The target is an Hpt domain-containing protein from Acidobacteriota.

Target sequence: MSASDLLDMTTIQNLVELDDGGHGLLSEMVAIFREDTPRRIQDILTAIAEGNAEELSRAGHALKGGSGALGANALRTLAAELEALGREGSSSAGPDLPGRLEGTFLASLAALEAIVEGLKKK

Starting nanobody, numbered sequentially along the chain: QVQLQESGGGLVQPGGSLRLSCAASGFIFDNSAFSWVRQAPGEGREWVSSIDQSDSLTYYADSVKGRFTIARDNVKNTLYLLMDSLKSDDTAVYYCARFELRGGRIEIDYWGQGTQVTVSS

Backbone model:
Amino acid sequence: MSASDLLDMTTIQNLVELDDGGHGLLSEMVAIFREDTPRRIQDILTAIAEGNAEELSRAGHALKGGSGALGANALRTLAAELEALGREGSSSAGPDLPGRLEGTFLASLAALEAIVEGLKKK
Amino acid sequence: QVQLQESGGGLVQPGGSLRLSCAASGFIFDNSAFSWVRQAPGEGREWVSSIDQSDSLTYYADSVKGRFTIARDNVKNTLYLLMDSLKSDDTAVYYCARFELRGGRIEIDYWGQGTQVTVSS
Repeated sequence: MSASDLLDMTTIQNLVELDDGGHGLLSEMVAIFREDTPRRIQDILTAIAEGNAEELSRAGHALKGGSGALGANALRTLAAELEALGREGSSSAGPDLPGRLEGTFLASLAALEAIVEGLKKK
Repeated sequence: QVQLQESGGGLVQPGGSLRLSCAASGFIFDNSAFSWVRQAPGEGREWVSSIDQSDSLTYYADSVKGRFTIARDNVKNTLYLLMDSLKSDDTAVYYCARFELRGGRIEIDYWGQGTQVTVSS
């Protein structure tokens, strides 16, 4: 998976420009993403384990929103797929989903943290 | 206490290869995901590559894909970055970072001291 598939750099650049080229807004959004997303992922995995399609849709929707606002497009896309799955009344996901969800999040976070750290040094 | 130590950098000519290592202690290595980032002189940090806790998922920045390979050795508790076809733009200090996701919480340990890679003719 490439970095351009992982993050929407246009969204990220727009957030930086809204803050006059500063890092405060992006840093705060990344901190919220770091703090909230582990629970969002756990909610999705719990919903799948419990066979709860309604909760899967709700948890997928929450992750989609948080990911999209920050330009975390790979995670947003995966969350949207899970949201749609739950809306169709299903909670069945492949055996590799937990790894995909966690791995995509951690790679996205690492990339976002590097961007924020780079802006602080400028 | 968690410790990360990068090593394996050096001076190399364009087209050369290097293998970076990140020795890790103070946590259960197998439960962690890892990333490499780099910082060139006068520039911000750039994410390079990540590997998940099962080593089945690897991620690469577009600038290094096809040239760099991230790997982990769970026996030696060591993370690697194999770098081939090096270019002058790869000149940077390289750092590793550790992540562990457990239930609804994340643990992050940033950066060892870094290891310098210099690619020059």

All structures here are computed, so every effect on binding is a prediction rather than a measurement.

The first round combines A33V in CDR1 with L57T in CDR2, and the modelled interface improves. Valine rests against target L106, which alanine only grazed. T57 gives up leucine's contact with target R100, and binder Q53 loses its hydrogen bond to target E102. Better hydrophobic packing may outweigh these losses, though neither mutation is tested alone. Both carry forward as the parent.

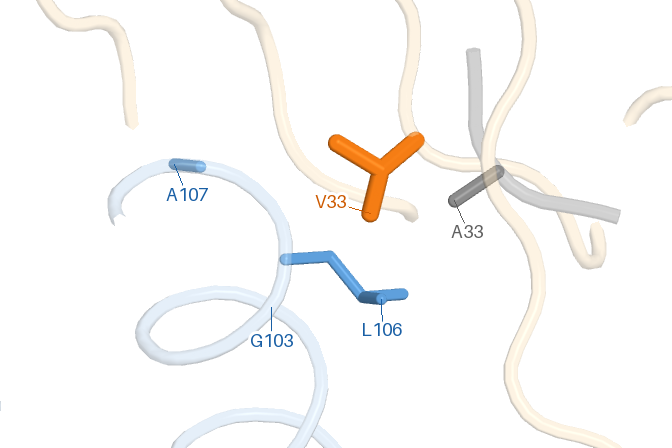
A33V beside target G103, L106 and A107, with the old side chain gray, the new one orange and target residues blue. Here and below, any dashes link polar atoms that lie close in one sampled model; the text goes by what most predictions agree on, which may be fewer bonds.

Y59L in CDR2 with E100M in CDR3 is a large predicted loss. The parent's Y59 lies against target M1, L6 and A107, while its E100 hardly reaches target L106. The variant cannot be placed reliably, so I can only suspect that the missing ring is responsible.

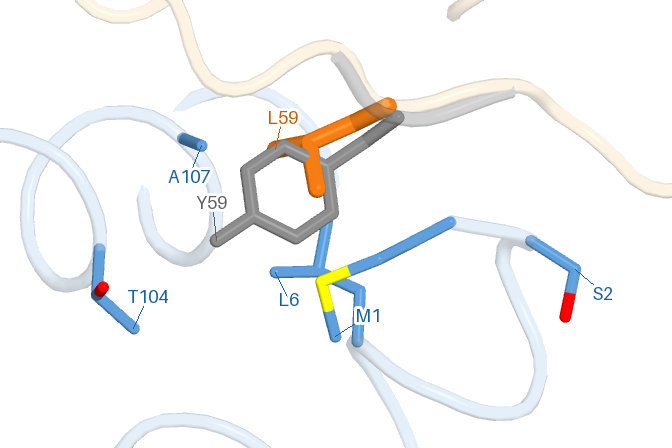
Y59L laid onto the parent's pose, near target M1, L6 and A107.

D52E in CDR2 with I108V in CDR3 comes out behind in the prediction. The longer E52 reaches target G103 and hydrogen-bonds to T104, while V108 stays marginal near target R34. Binder N31 gains a hydrogen bond to target E102, and binder Y110 loses one to E113. These exchanges do not readily explain the loss.

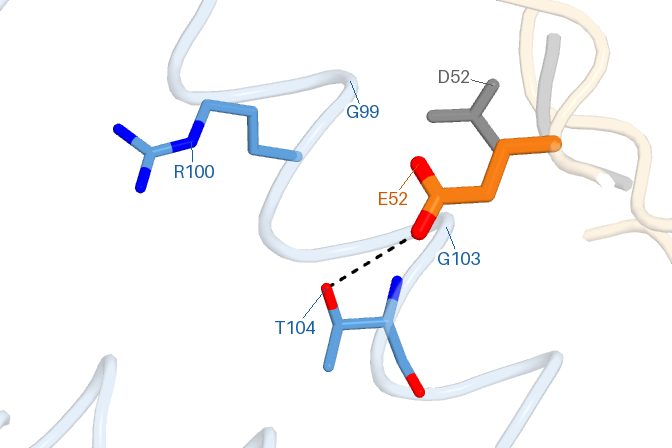
D52E with target G103 and T104.

Pairing Y59D with I106F in CDR3 is strongly disfavored by the calculation, and no dependable binding mode emerges. Aspartate would put a charge on the nonpolar patch that tyrosine covered. Phenylalanine may be too bulky where isoleucine fitted among target R34, P38, F105 and L109. Either could be responsible.

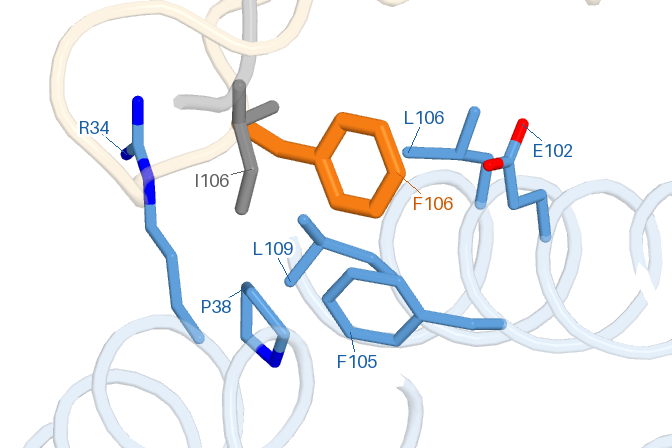
I106F laid onto the parent's pose, among target R34, P38, F105 and L109.

S50K, alone in CDR2, is predicted to be very harmful. The small serine sits directly against target A107, and with lysine the complex has no convincing arrangement. There is probably too little room there for a long, charged side chain.

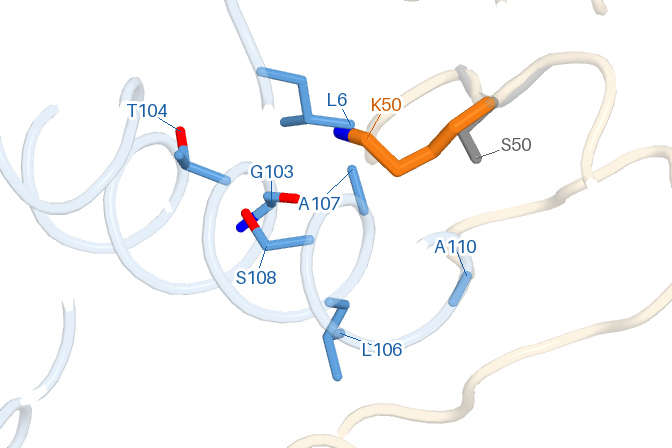
S50K laid onto the parent's pose, near target A107 and its neighbors.

With Q53S in CDR2 and F99H in CDR3, the modelled interface deteriorates sharply. Serine loses glutamine's faint contacts with target G99, E102 and G103. Histidine still meets target L106 and A110, as phenylalanine did, but its more polar ring may suit that hydrophobic surface poorly.

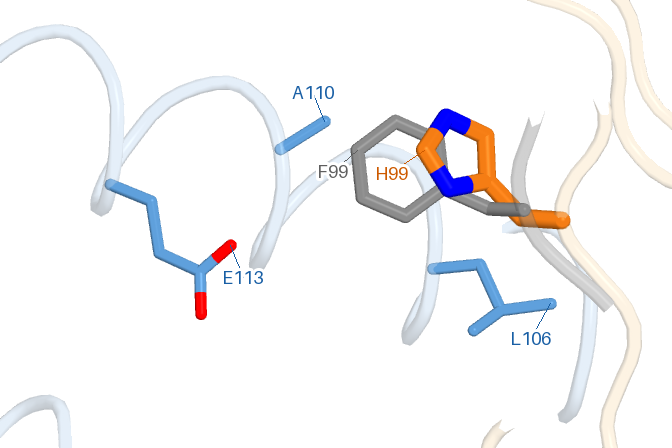
F99H with target L106, A110 and E113.

T57V with Y59N, both in CDR2, comes out far behind in the prediction, leaving the binder's placement uncertain. T57 only brushed target M1, so Y59 is the likelier cause. Leucine, aspartate and asparagine all accompany large losses here, suggesting that target M1, L6 and A107 favor a broad aromatic ring, although each came with a second mutation.

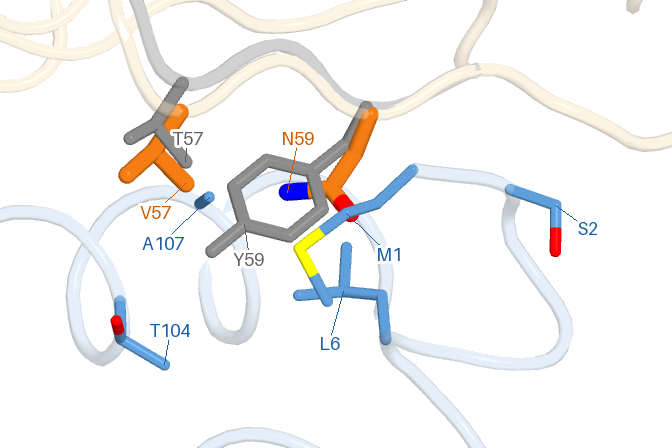
Y59N and T57V laid onto the parent's pose, near target M1, L6 and A107.

D52I with I106V is a predicted gain and becomes the parent. I52 settles on target G103, whose lack of a side chain leaves helix surface for a nonpolar group to cover. V106 trades target P38 for L106 while keeping R34, F105 and L109. The surrounding contacts shift just as they did in the D52E round, so those shifts alone cannot explain the gain.

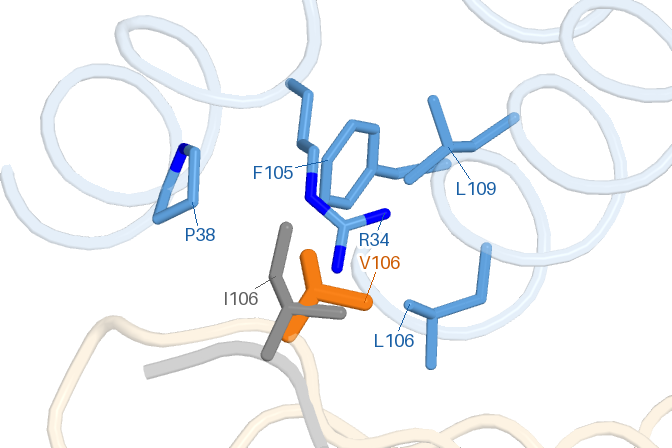
I106V among target R34, P38, F105, L106 and L109.

N31S in CDR1 with S54G in CDR2 is predicted to be harmless but no better, so the parent stays. S31 preserves asparagine's hydrogen bond to target E102. G54 loses serine's bond to the backbone of target G99, which therefore seems dispensable.

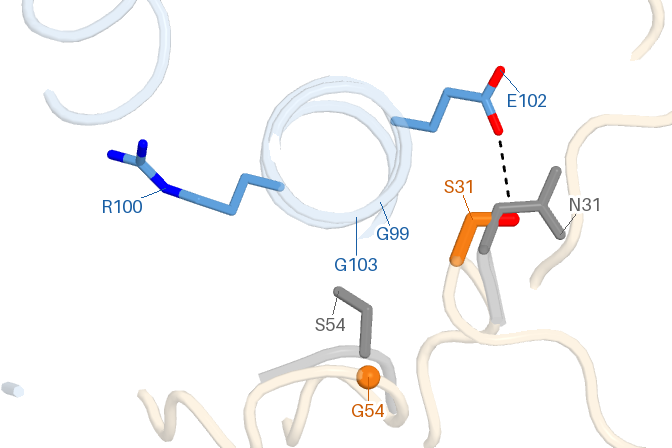
N31S and S54G with target G99 and E102.

On its own, E100A is favored by the calculation and is carried forward. Both side chains merely skim target L106, but binder F99 now reaches target L109 and binder I108 reaches R34, while binder S54 eases away from G99. The benefit looks indirect: removing the charge may let CDR3 settle better.

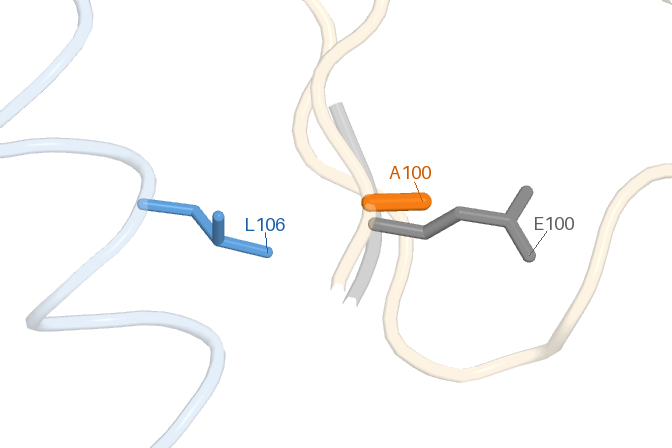
E100A beside target L106.

Trimming further with A100G leaves the prediction essentially unchanged, and alanine stays. Glycine has the same glancing contact with target L106, suggesting that the earlier gain came from removing glutamate rather than from alanine's methyl group.

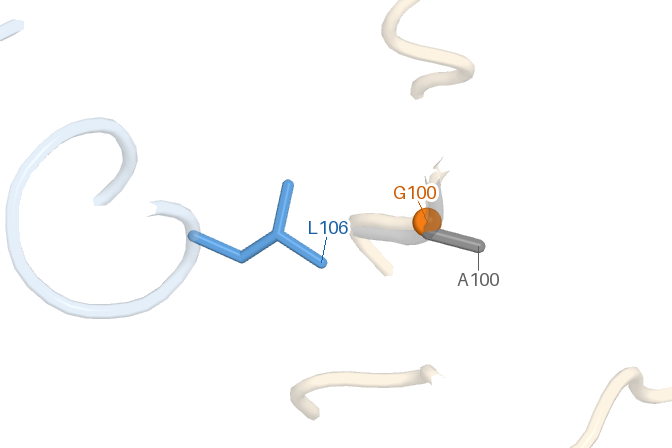
A100G beside target L106.

N31D with I108P comes out level in the prediction and is not kept. D31 replaces a hydrogen bond to target E102 with a nearby like charge, and proline loses isoleucine's contact with target R34. Both look unfavorable, so the contacts do not explain this tolerance.

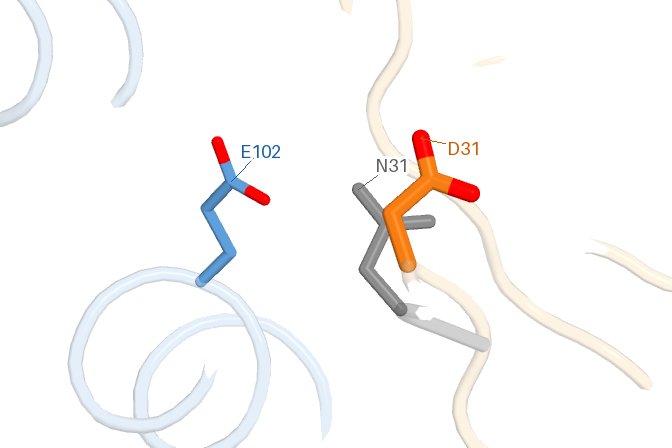
N31D beside target E102.

The calculation heavily disfavors V106A with I108W. A106 keeps target F105 and makes a backbone hydrogen bond to R34, but lets go of L106 and L109. W108 leaves target R34 for A110 and a hydrogen bond to E113. Binder W47 and Y59 also lose contacts near the target's N-terminus, so redistributing bulk in CDR3 may shift the whole nanobody.

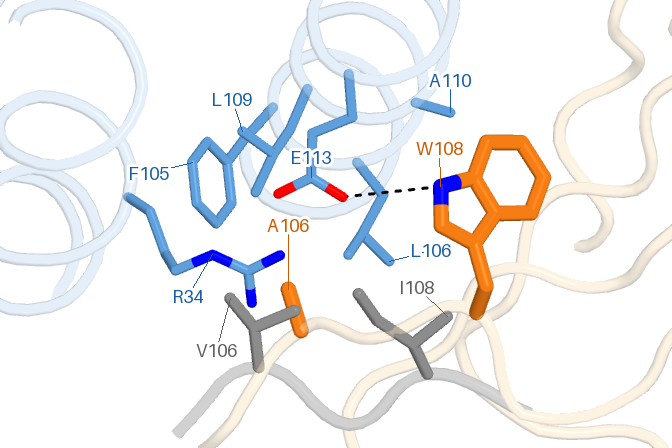
V106A and I108W with target R34, F105, A110 and E113.

S54Q with A100I is neutral in the prediction, and the parent stands. Glutamine meets target G99 more fully than serine did, to no evident benefit. I100 remains at the fringe of target L106, consistent with a position that accepts uncharged residues of quite different sizes.

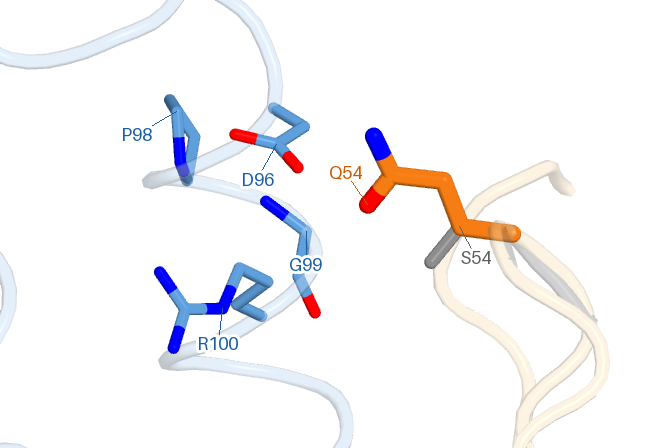
S54Q near target P98, G99 and R100.

F99Y with E107P, both in CDR3, is predicted to be helpful, and both join the parent. Y99 keeps the ring's contacts with target L106, L109, A110 and E113 and adds a hydrogen bond to E113. Whereas E107 had no consistent partner, P107 nestles among target R34, P38, F105 and L109, its backbone hydrogen-bonding to R34. It largely takes over from binder V106. Binder D109 also forms a salt bridge with target R34, though it approaches the like-charged E113. The credit cannot be divided between the mutations.

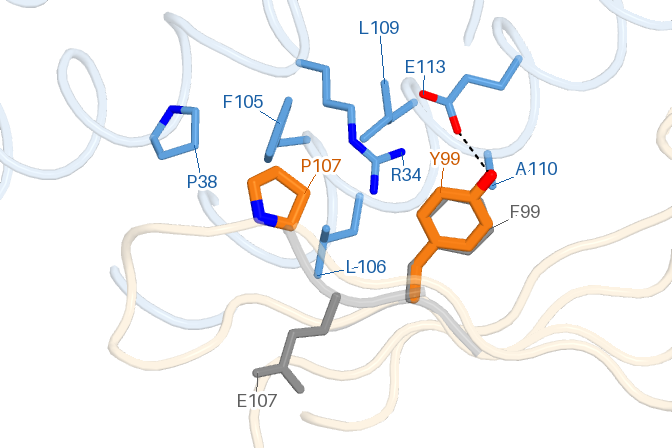
F99Y and E107P with target R34, P38, F105, L109 and E113.

N31R with D55Q in CDR2 brings neither a predicted gain nor a loss, and is not retained. R31 turns the hydrogen bond to target E102 into a salt bridge, and Q55 lies along target G99 and R100, where aspartate hardly made contact. The cost of shedding water from these polar groups may offset the new interactions.

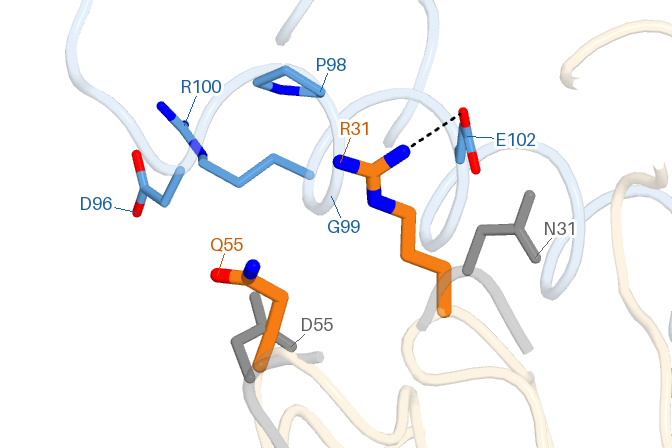
N31R and D55Q with target G99, R100 and E102.

When A100R is combined with L101I in CDR3, the modelled interface deteriorates. Arginine, like alanine, only grazes target L106, and I101 keeps leucine's partners, target P38, E102, F105 and L106. However, binder P107 loses its packing against target R34 and P38 as binder V106 moves back in. Either the new charge or the altered branching might unsettle the loop.

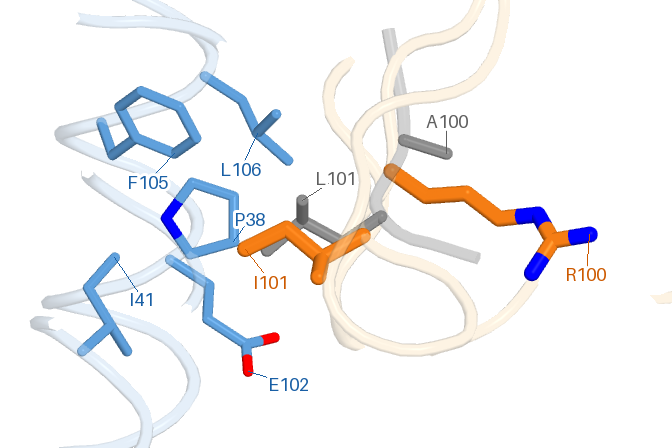
L101I and A100R with target P38, E102, F105 and L106.

V33K alone produces a large predicted loss, with no reliable placement on the target. Valine fits against target G103, L106 and A107, where lysine would probably crowd the helix and bury an unpaired charge.

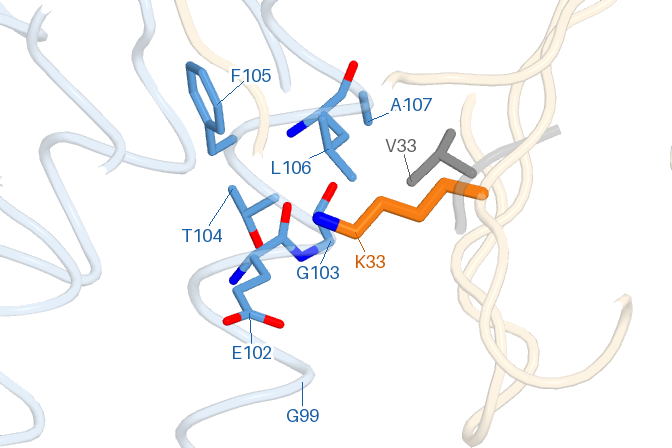
V33K laid onto the parent's pose, near target G103, L106 and A107.

The best design carries A33V, D52I, L57T, F99Y, E100A, I106V and E107P. It comes out far ahead of the start in the prediction, with a confidently modelled interface.

Final sequence: QVQLQESGGGLVQPGGSLRLSCAASGFIFDNSVFSWVRQAPGEGREWVSSIIQSDSTTYYADSVKGRFTIARDNVKNTLYLLMDSLKSDDTAVYYCARYALRGGRVPIDYWGQGTQVTVSS

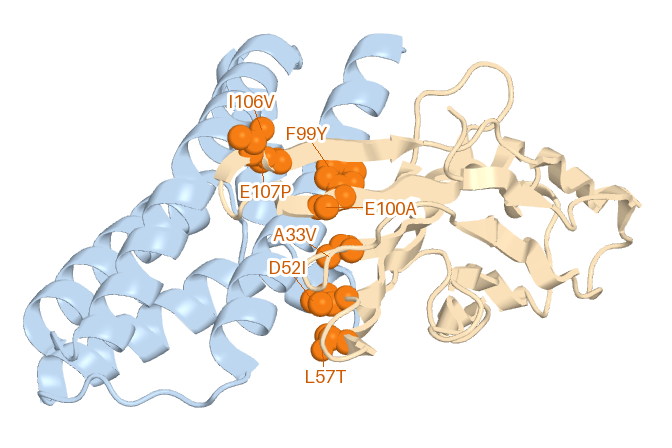
The final complex, with the target pale blue, the binder pale orange and side chains that differ from the start as orange spheres.

The predictions favor a binder that covers the target helix from G103 to A114 with closely fitting nonpolar side chains. Binder V33 and I52 cover the G103 end, and framework W47 and V37 meet target A111 and A114. In CDR3, L101 and P107 cover target P38 and F105, while Y99 offers a ring to target L106 and A110 and a hydrogen bond to E113. Binder D109 pairs with target R34. At the target's N-terminus, an aromatic Y59 appears important, flanked by backbone hydrogen bonds from binder T58 and Y60.

The calculation prefers an uncharged residue at binder position 100 and seems largely indifferent to the changes tried at 31, 54 and 55. It argues strongly against lysine at 33 or 50. On the less certain evidence of paired mutations, it also argues against replacing Y59, putting histidine at 99, or making large changes in size at 106.